User: How can a binder grip a surface that mixes charged side chains, nonpolar patches and strand backbone? That is the problem at this site on a YhcH/YjgK/YiaL family protein from Bacteroidales.

The target sequence is: MVVDKFENLEKYASLNPLFAEAIKFLKTTDLNAQELGKIKLQGDDLVVNFSQTNPKTKEEAKLETHNRFIDIQIPLSGVEVMGYTPREDLPEAEYNADKDISFYHGLAESYIPVKPEMFVIFFPQDAHAPGVTPDGVKKVIVKVLV

The starting design, a 79-residue minibinder, is: NKEIEKLKKKIKELAEELYYMNPEAESYIGVIAEKASKFKSEEEMEEYIDKRLFDFNEKEKEVMLRLLIYAKKYYEALQ

The predicted pose of the binder on its target:
């Protein structure tokens, strides 16, 4: 897992072949002006999702993992609290291959307040429970093929 | 109002059907549906779905289109 200031995003470009393109998009696009929904940057291998979430408590946020994609997550309109648990600390869970997702019961081990000037990178070994907000949050999620 | 309650019930049913097929969509389909009045026609809804929800399968796209149709009627009726 990576949590850092948005201004440092380029320091992580070497972690995946598609990160340079993802980072360029994120730094050169007016993210707050984008229409809700998904955009393909590089076929199905690099997809951006502009979303507006509902209010959610820690108890409502589910822990999830992805096997095929890395998540870069950036809240745009306010603080989003994100749960984190190392995947190896969790029991095995059923994997939905069509949606590239597994869900886990219980609260995360850690909860991190993420501000609009920050980003989080969740790798397949990082279980995460995003979306904890009192009022919902506008956010961007980049899905990057492992 | 009975008409508004029927619309609300139908929206809930369609959203739950979509969530069952695509659990991650629950995090964002509600807000898209709340803004359904921005679409001027079913054709605009279909174009949006194909362009911005392109990873939905055909069944998910069908349910989403129906959701937008009912949501547009519902939110316009609240005005």
């Amino acid at each position: 897992m990576v949590v850092d200031k948005f201004e440092n995003l380029e320091k992580y470009a070497s972690l995946n072949p598609l990160f340079a393109e993802a980072i360029k998009f994120l730094k050169t696009t007016d993210l707050n002006a984008q229409e809700l929904g998904k955009i393909k940057l590089q076929g199905d291998d690099l997809v951006v999702n502009f979303s507006q979430t509902n209010p959610k408590t820690k108890e409502e946020a589910k822990l999830e993992t992805h096997n095929r994609f890395i998540d870069i997550q950036i809240p745009l309109s306010g603080v989003e609290v994100m749960g984190y648990t190392p995947r190896e600390d969790l029991p095995e869970a059923e994997y939905n291959a069509d949606k590239d997702i597994s869900f886990y019961h219980g609260l995360a081990e850690s909860y991190i307040p993420v501000k609009p000037e920050m980003f989080v990178i969740f790798f397949p070994q990082d279980a995460h429970a995003p979306g904890v907000t009192p009022d919902g949050v506008k956010k961007v999620i980049v899905k990057v093929l492992v | 109002n009975k008409e508004i309650e029927k619309l609300k019930k139908k929206i809930k049913e369609l959203a739950e059907e979509l969530y069952y097929m695509n659990p991650e969509a629950e995090s964002y389909i509600g807000v898209i549906a709340e803004k359904a009045s921005k679409f001027k026609s079913e054709e605009e809804m279909e174009e949006y779905i194909d362009k911005r929800l392109f990873d939905f399968n055909e069944k998910e796209k069908e349910v989403m289109l129906r959701l937008l149709i009912y949501a547009k009627k519902y939110y316009e009726a609240l005005q």

Advisor: A binder has to make up for the water it displaces, by pairing charges, satisfying hydrogen bonds and fitting closely. All structures and binding effects here come from computation rather than measurement.

User: The first trial changes binder Val31 to Ile. What happens?

Advisor: This loop valine touches target Gln52. Predicted affinity is about the same, so the starting design remains the running best. Isoleucine also reaches target Leu36, apparently to little benefit.

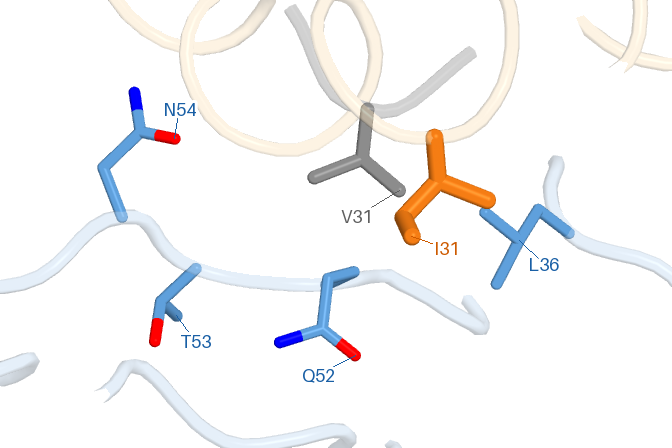
Binder Val31 to Ile, with the old side chain gray, the new one orange, and target Leu36 and Gln52 blue. Dashes in these pictures mark polar contacts in a single prediction; a bond that most other predictions lack is treated as absent in the text.

User: What about binder Leu53 to Phe?

Advisor: Leu53 sits in a loop with no lasting target contact. Computed binding goes up, and Phe53 is carried forward. The ring rests against target Gly37, whose lack of a side chain probably leaves room for it. The binder also shifts, and its Glu24 gains a salt bridge to target Lys38, so the benefit may be partly indirect.

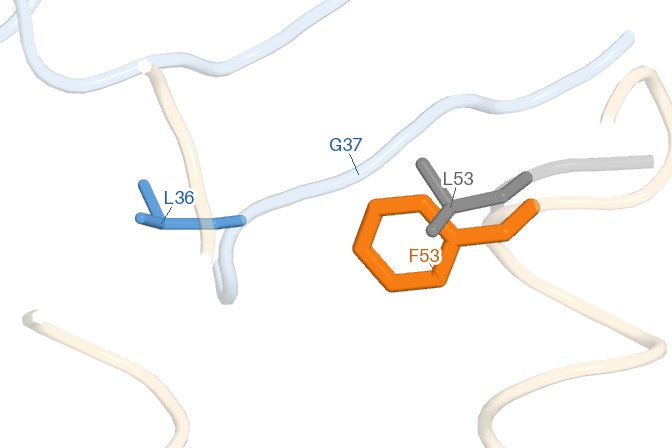
Binder Leu53 to Phe, beside target Leu36 and Gly37.

User: And binder Ser27 to Leu?

Advisor: This loop serine shares a backbone hydrogen bond with target Gln52. The variant is predicted to bind better and becomes the running best. Leucine keeps that bond and lies against target Ser51 and Ile141, likely burying strand surface that serine is too small to cover.

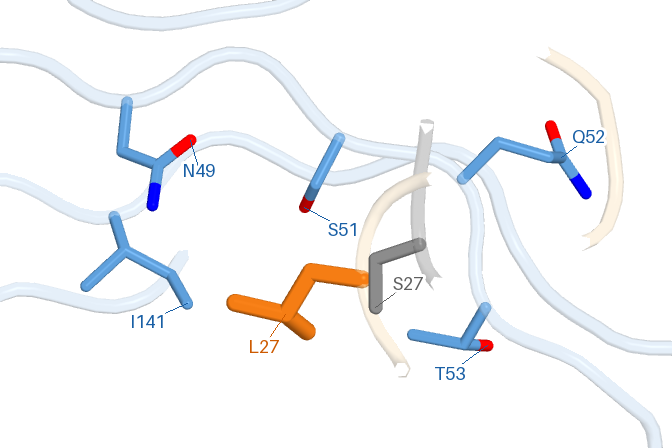
Binder Ser27 to Leu, with target Ser51, Gln52 and Ile141.

User: How does binder Arg52 to His fare?

Advisor: From the third helix, Arg52 touches target Glu35 and Gly37, hydrogen-bonds to the backbone of target Glu35 and Leu36, and pairs backbones with target Lys38. Predicted affinity is lower, so arginine stays. Histidine retains much of this and adds a bond to the target Lys38 backbone, but loses those to target Glu35 and Leu36, perhaps for lack of reach.

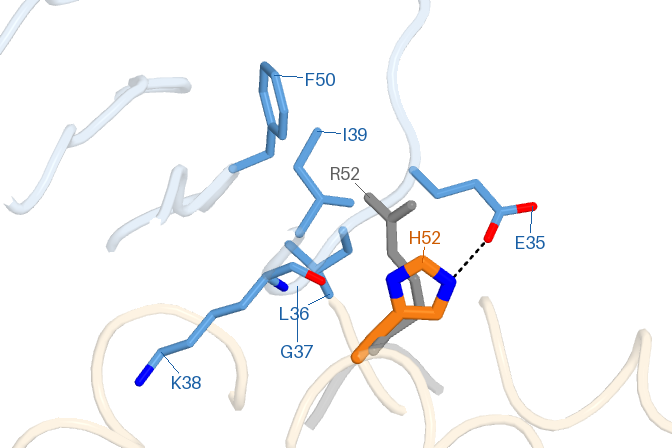
Binder Arg52 to His, along target Glu35 through Ile39.

User: What if binder Arg52 goes to Met?

Advisor: This replaces the same arginine, with its bonds to the target's loop backbone. Computed binding goes down sharply, and the substitution is dropped. The binder cannot be placed reliably, so its contacts are unknown. Methionine is long but its side chain donates no hydrogen bonds, suggesting, alongside histidine, that both reach and donors matter.

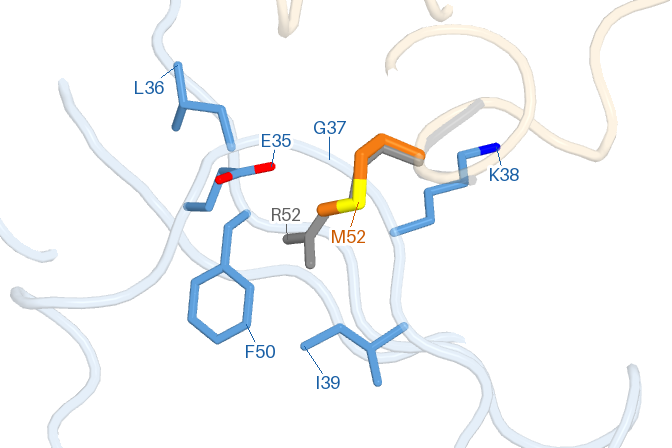
Binder Arg52 to Met, with target Glu35 through Ile39.

User: What comes of binder Asn22 to Asp together with binder Lys38 to Arg?

Advisor: Loop residue Asn22 only grazes target Lys99, while binder Lys38, in the second helix, forms a salt bridge with target Glu35. Predicted affinity is much higher, and both substitutions join the running best. Asp22 now bridges to target Lys99, Arg38 keeps the existing bridge, and binder Pro23 gains contact with target Lys99 and Ile101. The added charge pair is a plausible cause, but neither substitution is tested alone.

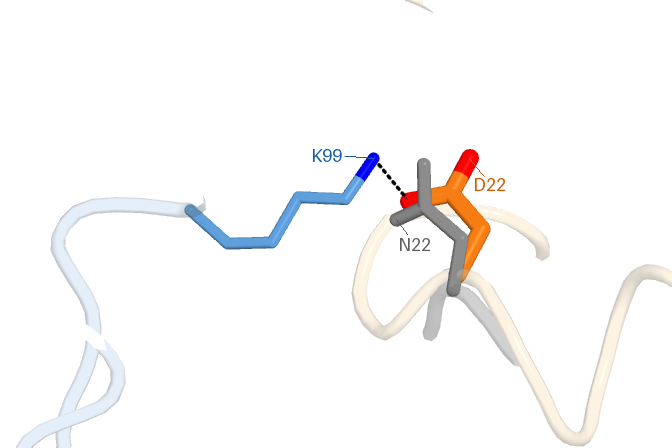
Binder Asn22 to Asp, beside target Lys99.

User: What does binder Glu26 to Gln do?

Advisor: This loop glutamate pairs with target Lys56 but also lies near the like-charged target Glu64. The substitution is expected to reduce affinity greatly and is not kept. Glutamine offers target Lys56 only a neutral hydrogen bond, so the lost attraction seems to outweigh any relief from repulsion.

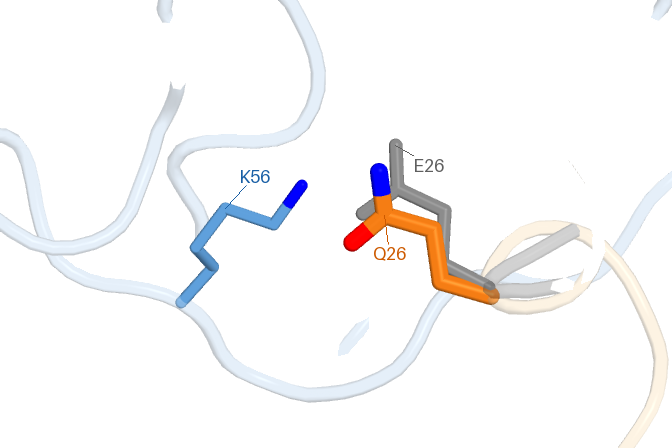
Binder Glu26 to Gln, beside target Lys56.

User: How about binder Leu27 to Asp with Asp55 to Glu?

Advisor: Leu27 covers target Ser51 and Ile141, and loop residue Asp55 forms a salt bridge with target Lys38. This design is predicted to bind far worse, so neither is kept. The binder shifts, Asp27 meets target Gln52 and Thr53 without the former backbone bond, and Glu55 hardly reaches target Lys38. Lost nonpolar burial, the lost bridge or both could be responsible.

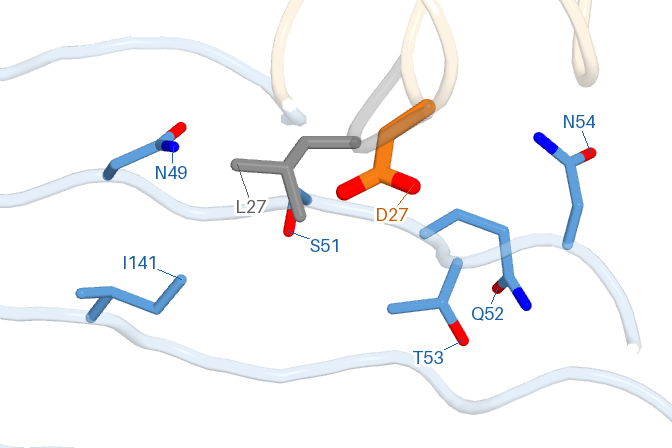
Binder Leu27 to Asp, with target Ser51, Gln52, Thr53 and Ile141.

User: And binder Pro23 to Trp?

Advisor: This loop proline nestles against target Lys99, Ile101 and Phe103. Computed binding goes down steeply, and proline stays. Tryptophan still touches the latter two, but binder Leu27 loses target Ser51 and Ile141. Proline's compact, rigid ring may help seat the whole loop.

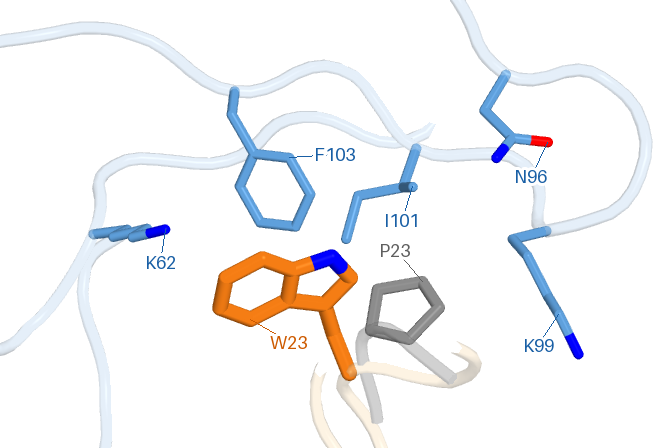
Binder Pro23 to Trp, with target Lys99, Ile101 and Phe103.

User: What happens with binder Glu60 to Leu?

Advisor: Glu60, in the fourth helix, forms a salt bridge with target Lys99. Predicted affinity is much lower, leaving the running best unchanged. Leucine finds no stable partner on the target, which suggests that this charge matters even with binder Asp22 available to the same lysine.

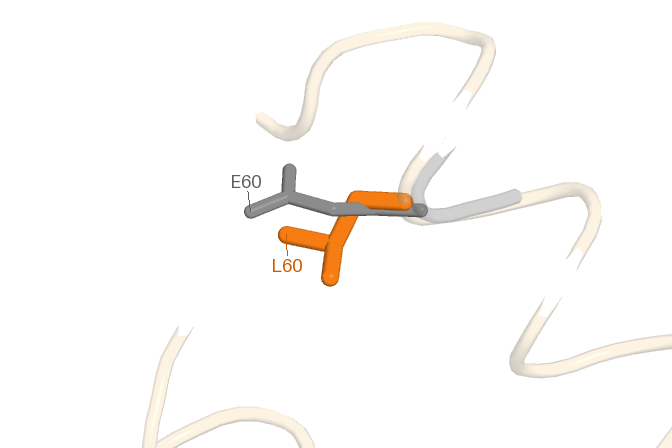
Binder Glu60 to Leu, with the old binder overlaid on the new pose and no target residue near enough to draw.

User: What of binder Leu27 to Lys plus Glu60 to Gln?

Advisor: Leu27 lies against target Ser51 and Ile141, and Glu60 pairs with target Lys99. The combination is expected to reduce affinity severely and is set aside. No dependable bound arrangement emerges, so contacts cannot explain it. Putting a charge on a nonpolar patch and neutralizing a bridging acid could each be costly.

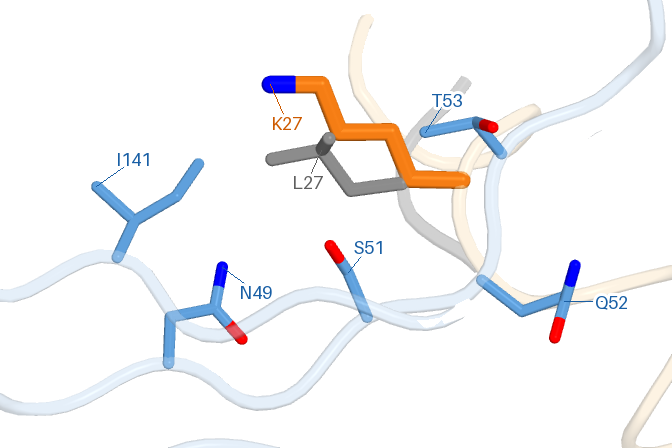
Binder Leu27 to Lys, with target Ser51, Gln52 and Ile141.

User: How does binder Ile29 to Ser turn out?

Advisor: This loop isoleucine merely brushes target Asn54. The variant is predicted to bind much worse, so isoleucine stays. Serine makes no consistent target contact, but so small a local loss hardly explains the result. Binder Pro23, Glu24 and Leu27 also lose contacts, hinting that isoleucine supports the loop's shape.

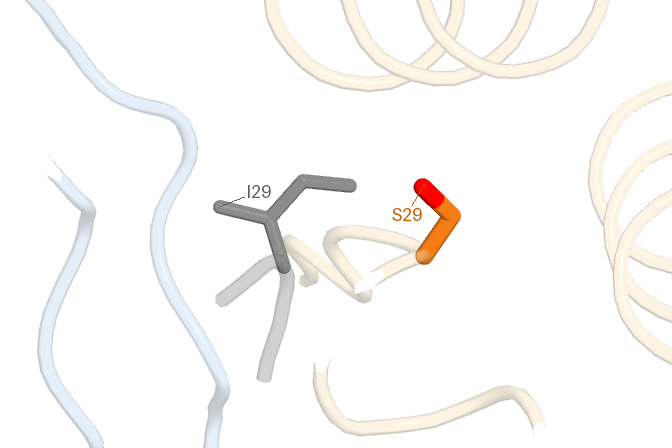
Binder Ile29 to Ser, with the old binder overlaid on the new pose and no target residue near enough to draw.

User: And binder Tyr28 to Asn with binder Arg38 to Lys?

Advisor: Loop residue Tyr28 leans on target Leu36, and Arg38 pairs with target Glu35. Computed binding goes down a long way, and neither is adopted. In a shifted pose, Asn28 touches target Gln52 and pairs backbones with it, while binder Lys38 has no steady target partner. Lysine makes the bridge in earlier designs, so losing the aromatic ring may contribute, but this trial cannot separate the two.

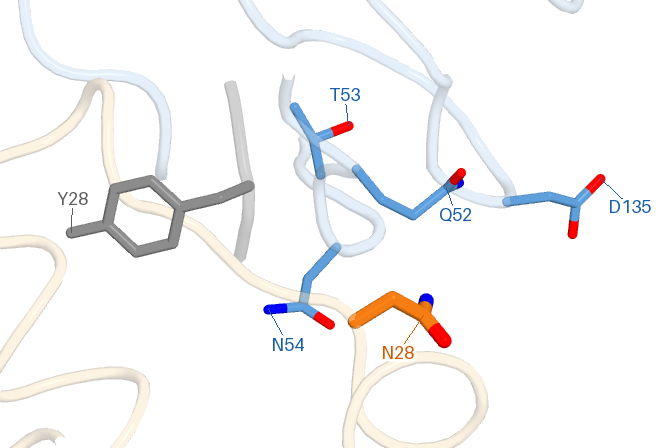
Binder Tyr28 to Asn near target Gln52, Thr53 and Asn54, with the old binder overlaid on the new pose.

User: What about binder Tyr48 to Trp?

Advisor: Tyr48, in the third helix, hydrogen-bonds to the backbone of target Leu36. Predicted affinity is essentially unchanged, and tyrosine is retained. Tryptophan instead touches and hydrogen-bonds to target Glu35, apparently an even trade.

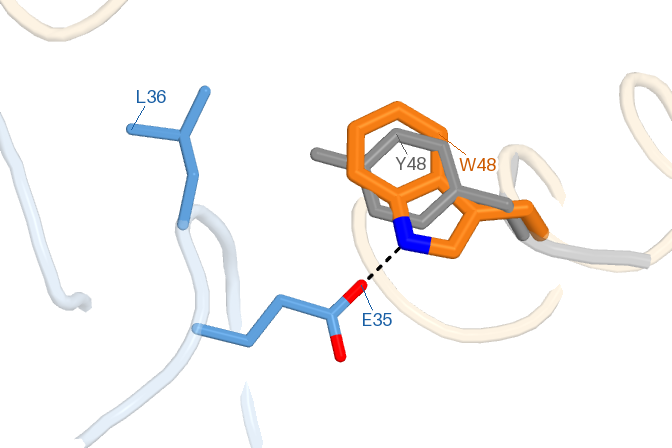
Binder Tyr48 to Trp, beside target Glu35 and Leu36.

User: What does binder Pro23 to Ser do?

Advisor: The proline contacts target Lys99, Ile101 and Phe103. Predicted affinity is far lower, so the running best stands. Serine keeps target Phe103 and hydrogen-bonds to target Glu64, but the binder moves and its Leu27 loses the backbone bond to target Gln52. With both a large and a small replacement disfavored, proline's particular shape probably matters.

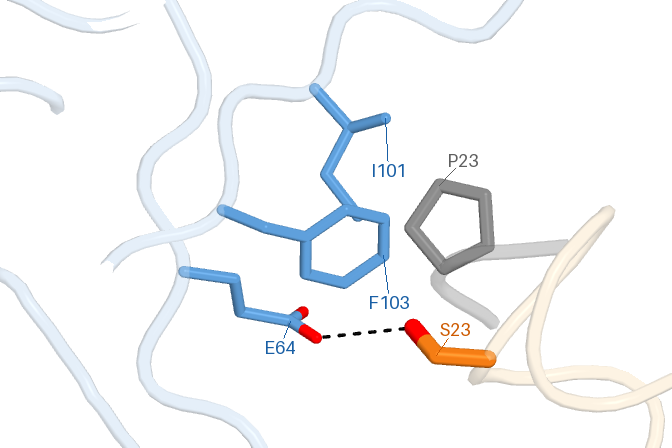
Binder Pro23 to Ser near target Glu64, Ile101 and Phe103, with the old binder overlaid on the new pose.

User: And binder Pro23 to Ser combined with Glu62 to Lys?

Advisor: Pro23 sits on that same patch, while Glu62, in the fourth helix, has no regular target contact. The pair is predicted to bind far worse and is discarded. Ser23 again meets target Glu64 and Phe103, and binder Lys62 finds no steady target partner. Serine alone gives a large predicted loss, and the added lysine does not rescue it.

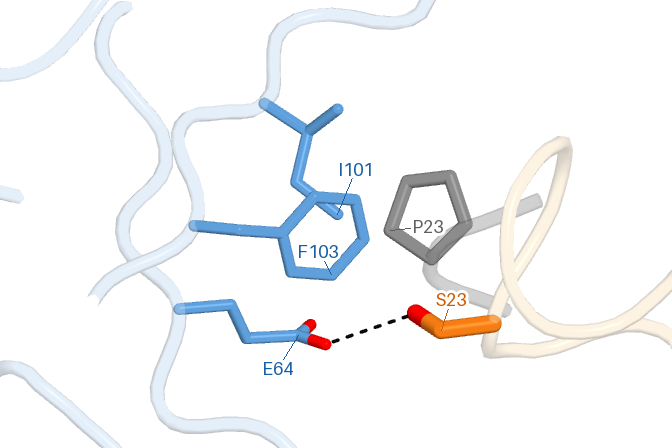
Binder Pro23 to Ser in the paired trial, near target Glu64, Ile101 and Phe103, with the old binder overlaid on the new pose.

User: Which design is best overall, and what does this target want?

Advisor: The best carries binder Leu53 to Phe, Ser27 to Leu, Asn22 to Asp and Lys38 to Arg. Its predicted affinity is far higher than the starting design's, and its interface is modelled with confidence.

Its sequence is: NKEIEKLKKKIKELAEELYYMDPEAELYIGVIAEKASRFKSEEEMEEYIDKRFFDFNEKEKEVMLRLLIYAKKYYEALQ

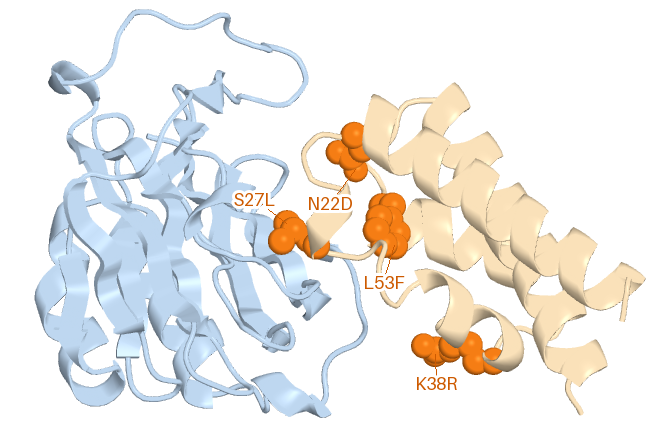
The whole final complex, with the target pale blue, the binder pale orange and side chains that differ from the start as orange spheres.

The predictions favor acids facing the target's lysines: binder Asp22 and Glu60 at target Lys99, binder Glu26 at target Lys56, and binder Glu24 and Asp55 at target Lys38. Of these, only Glu26 and Glu60 are tested singly.

They also favor fitted nonpolar groups: binder Pro23 against target Ile101 and Phe103, binder Leu27 against target Ile141, and binder Phe53 over target Gly37. Around target Glu35 and Leu36, the favored design uses binder Arg52 as a long hydrogen-bond donor, alongside binder Arg38 and Tyr28. Binder position 31 tolerates Val or Ile, and 48 Tyr or Trp.

The predictions argue against neutralizing binder Glu26 or Glu60, replacing binder Pro23 or Arg52, and trading binder Ile29 for a small polar residue. Charge at binder position 27 also looks unfavorable, though that evidence comes only from paired substitutions.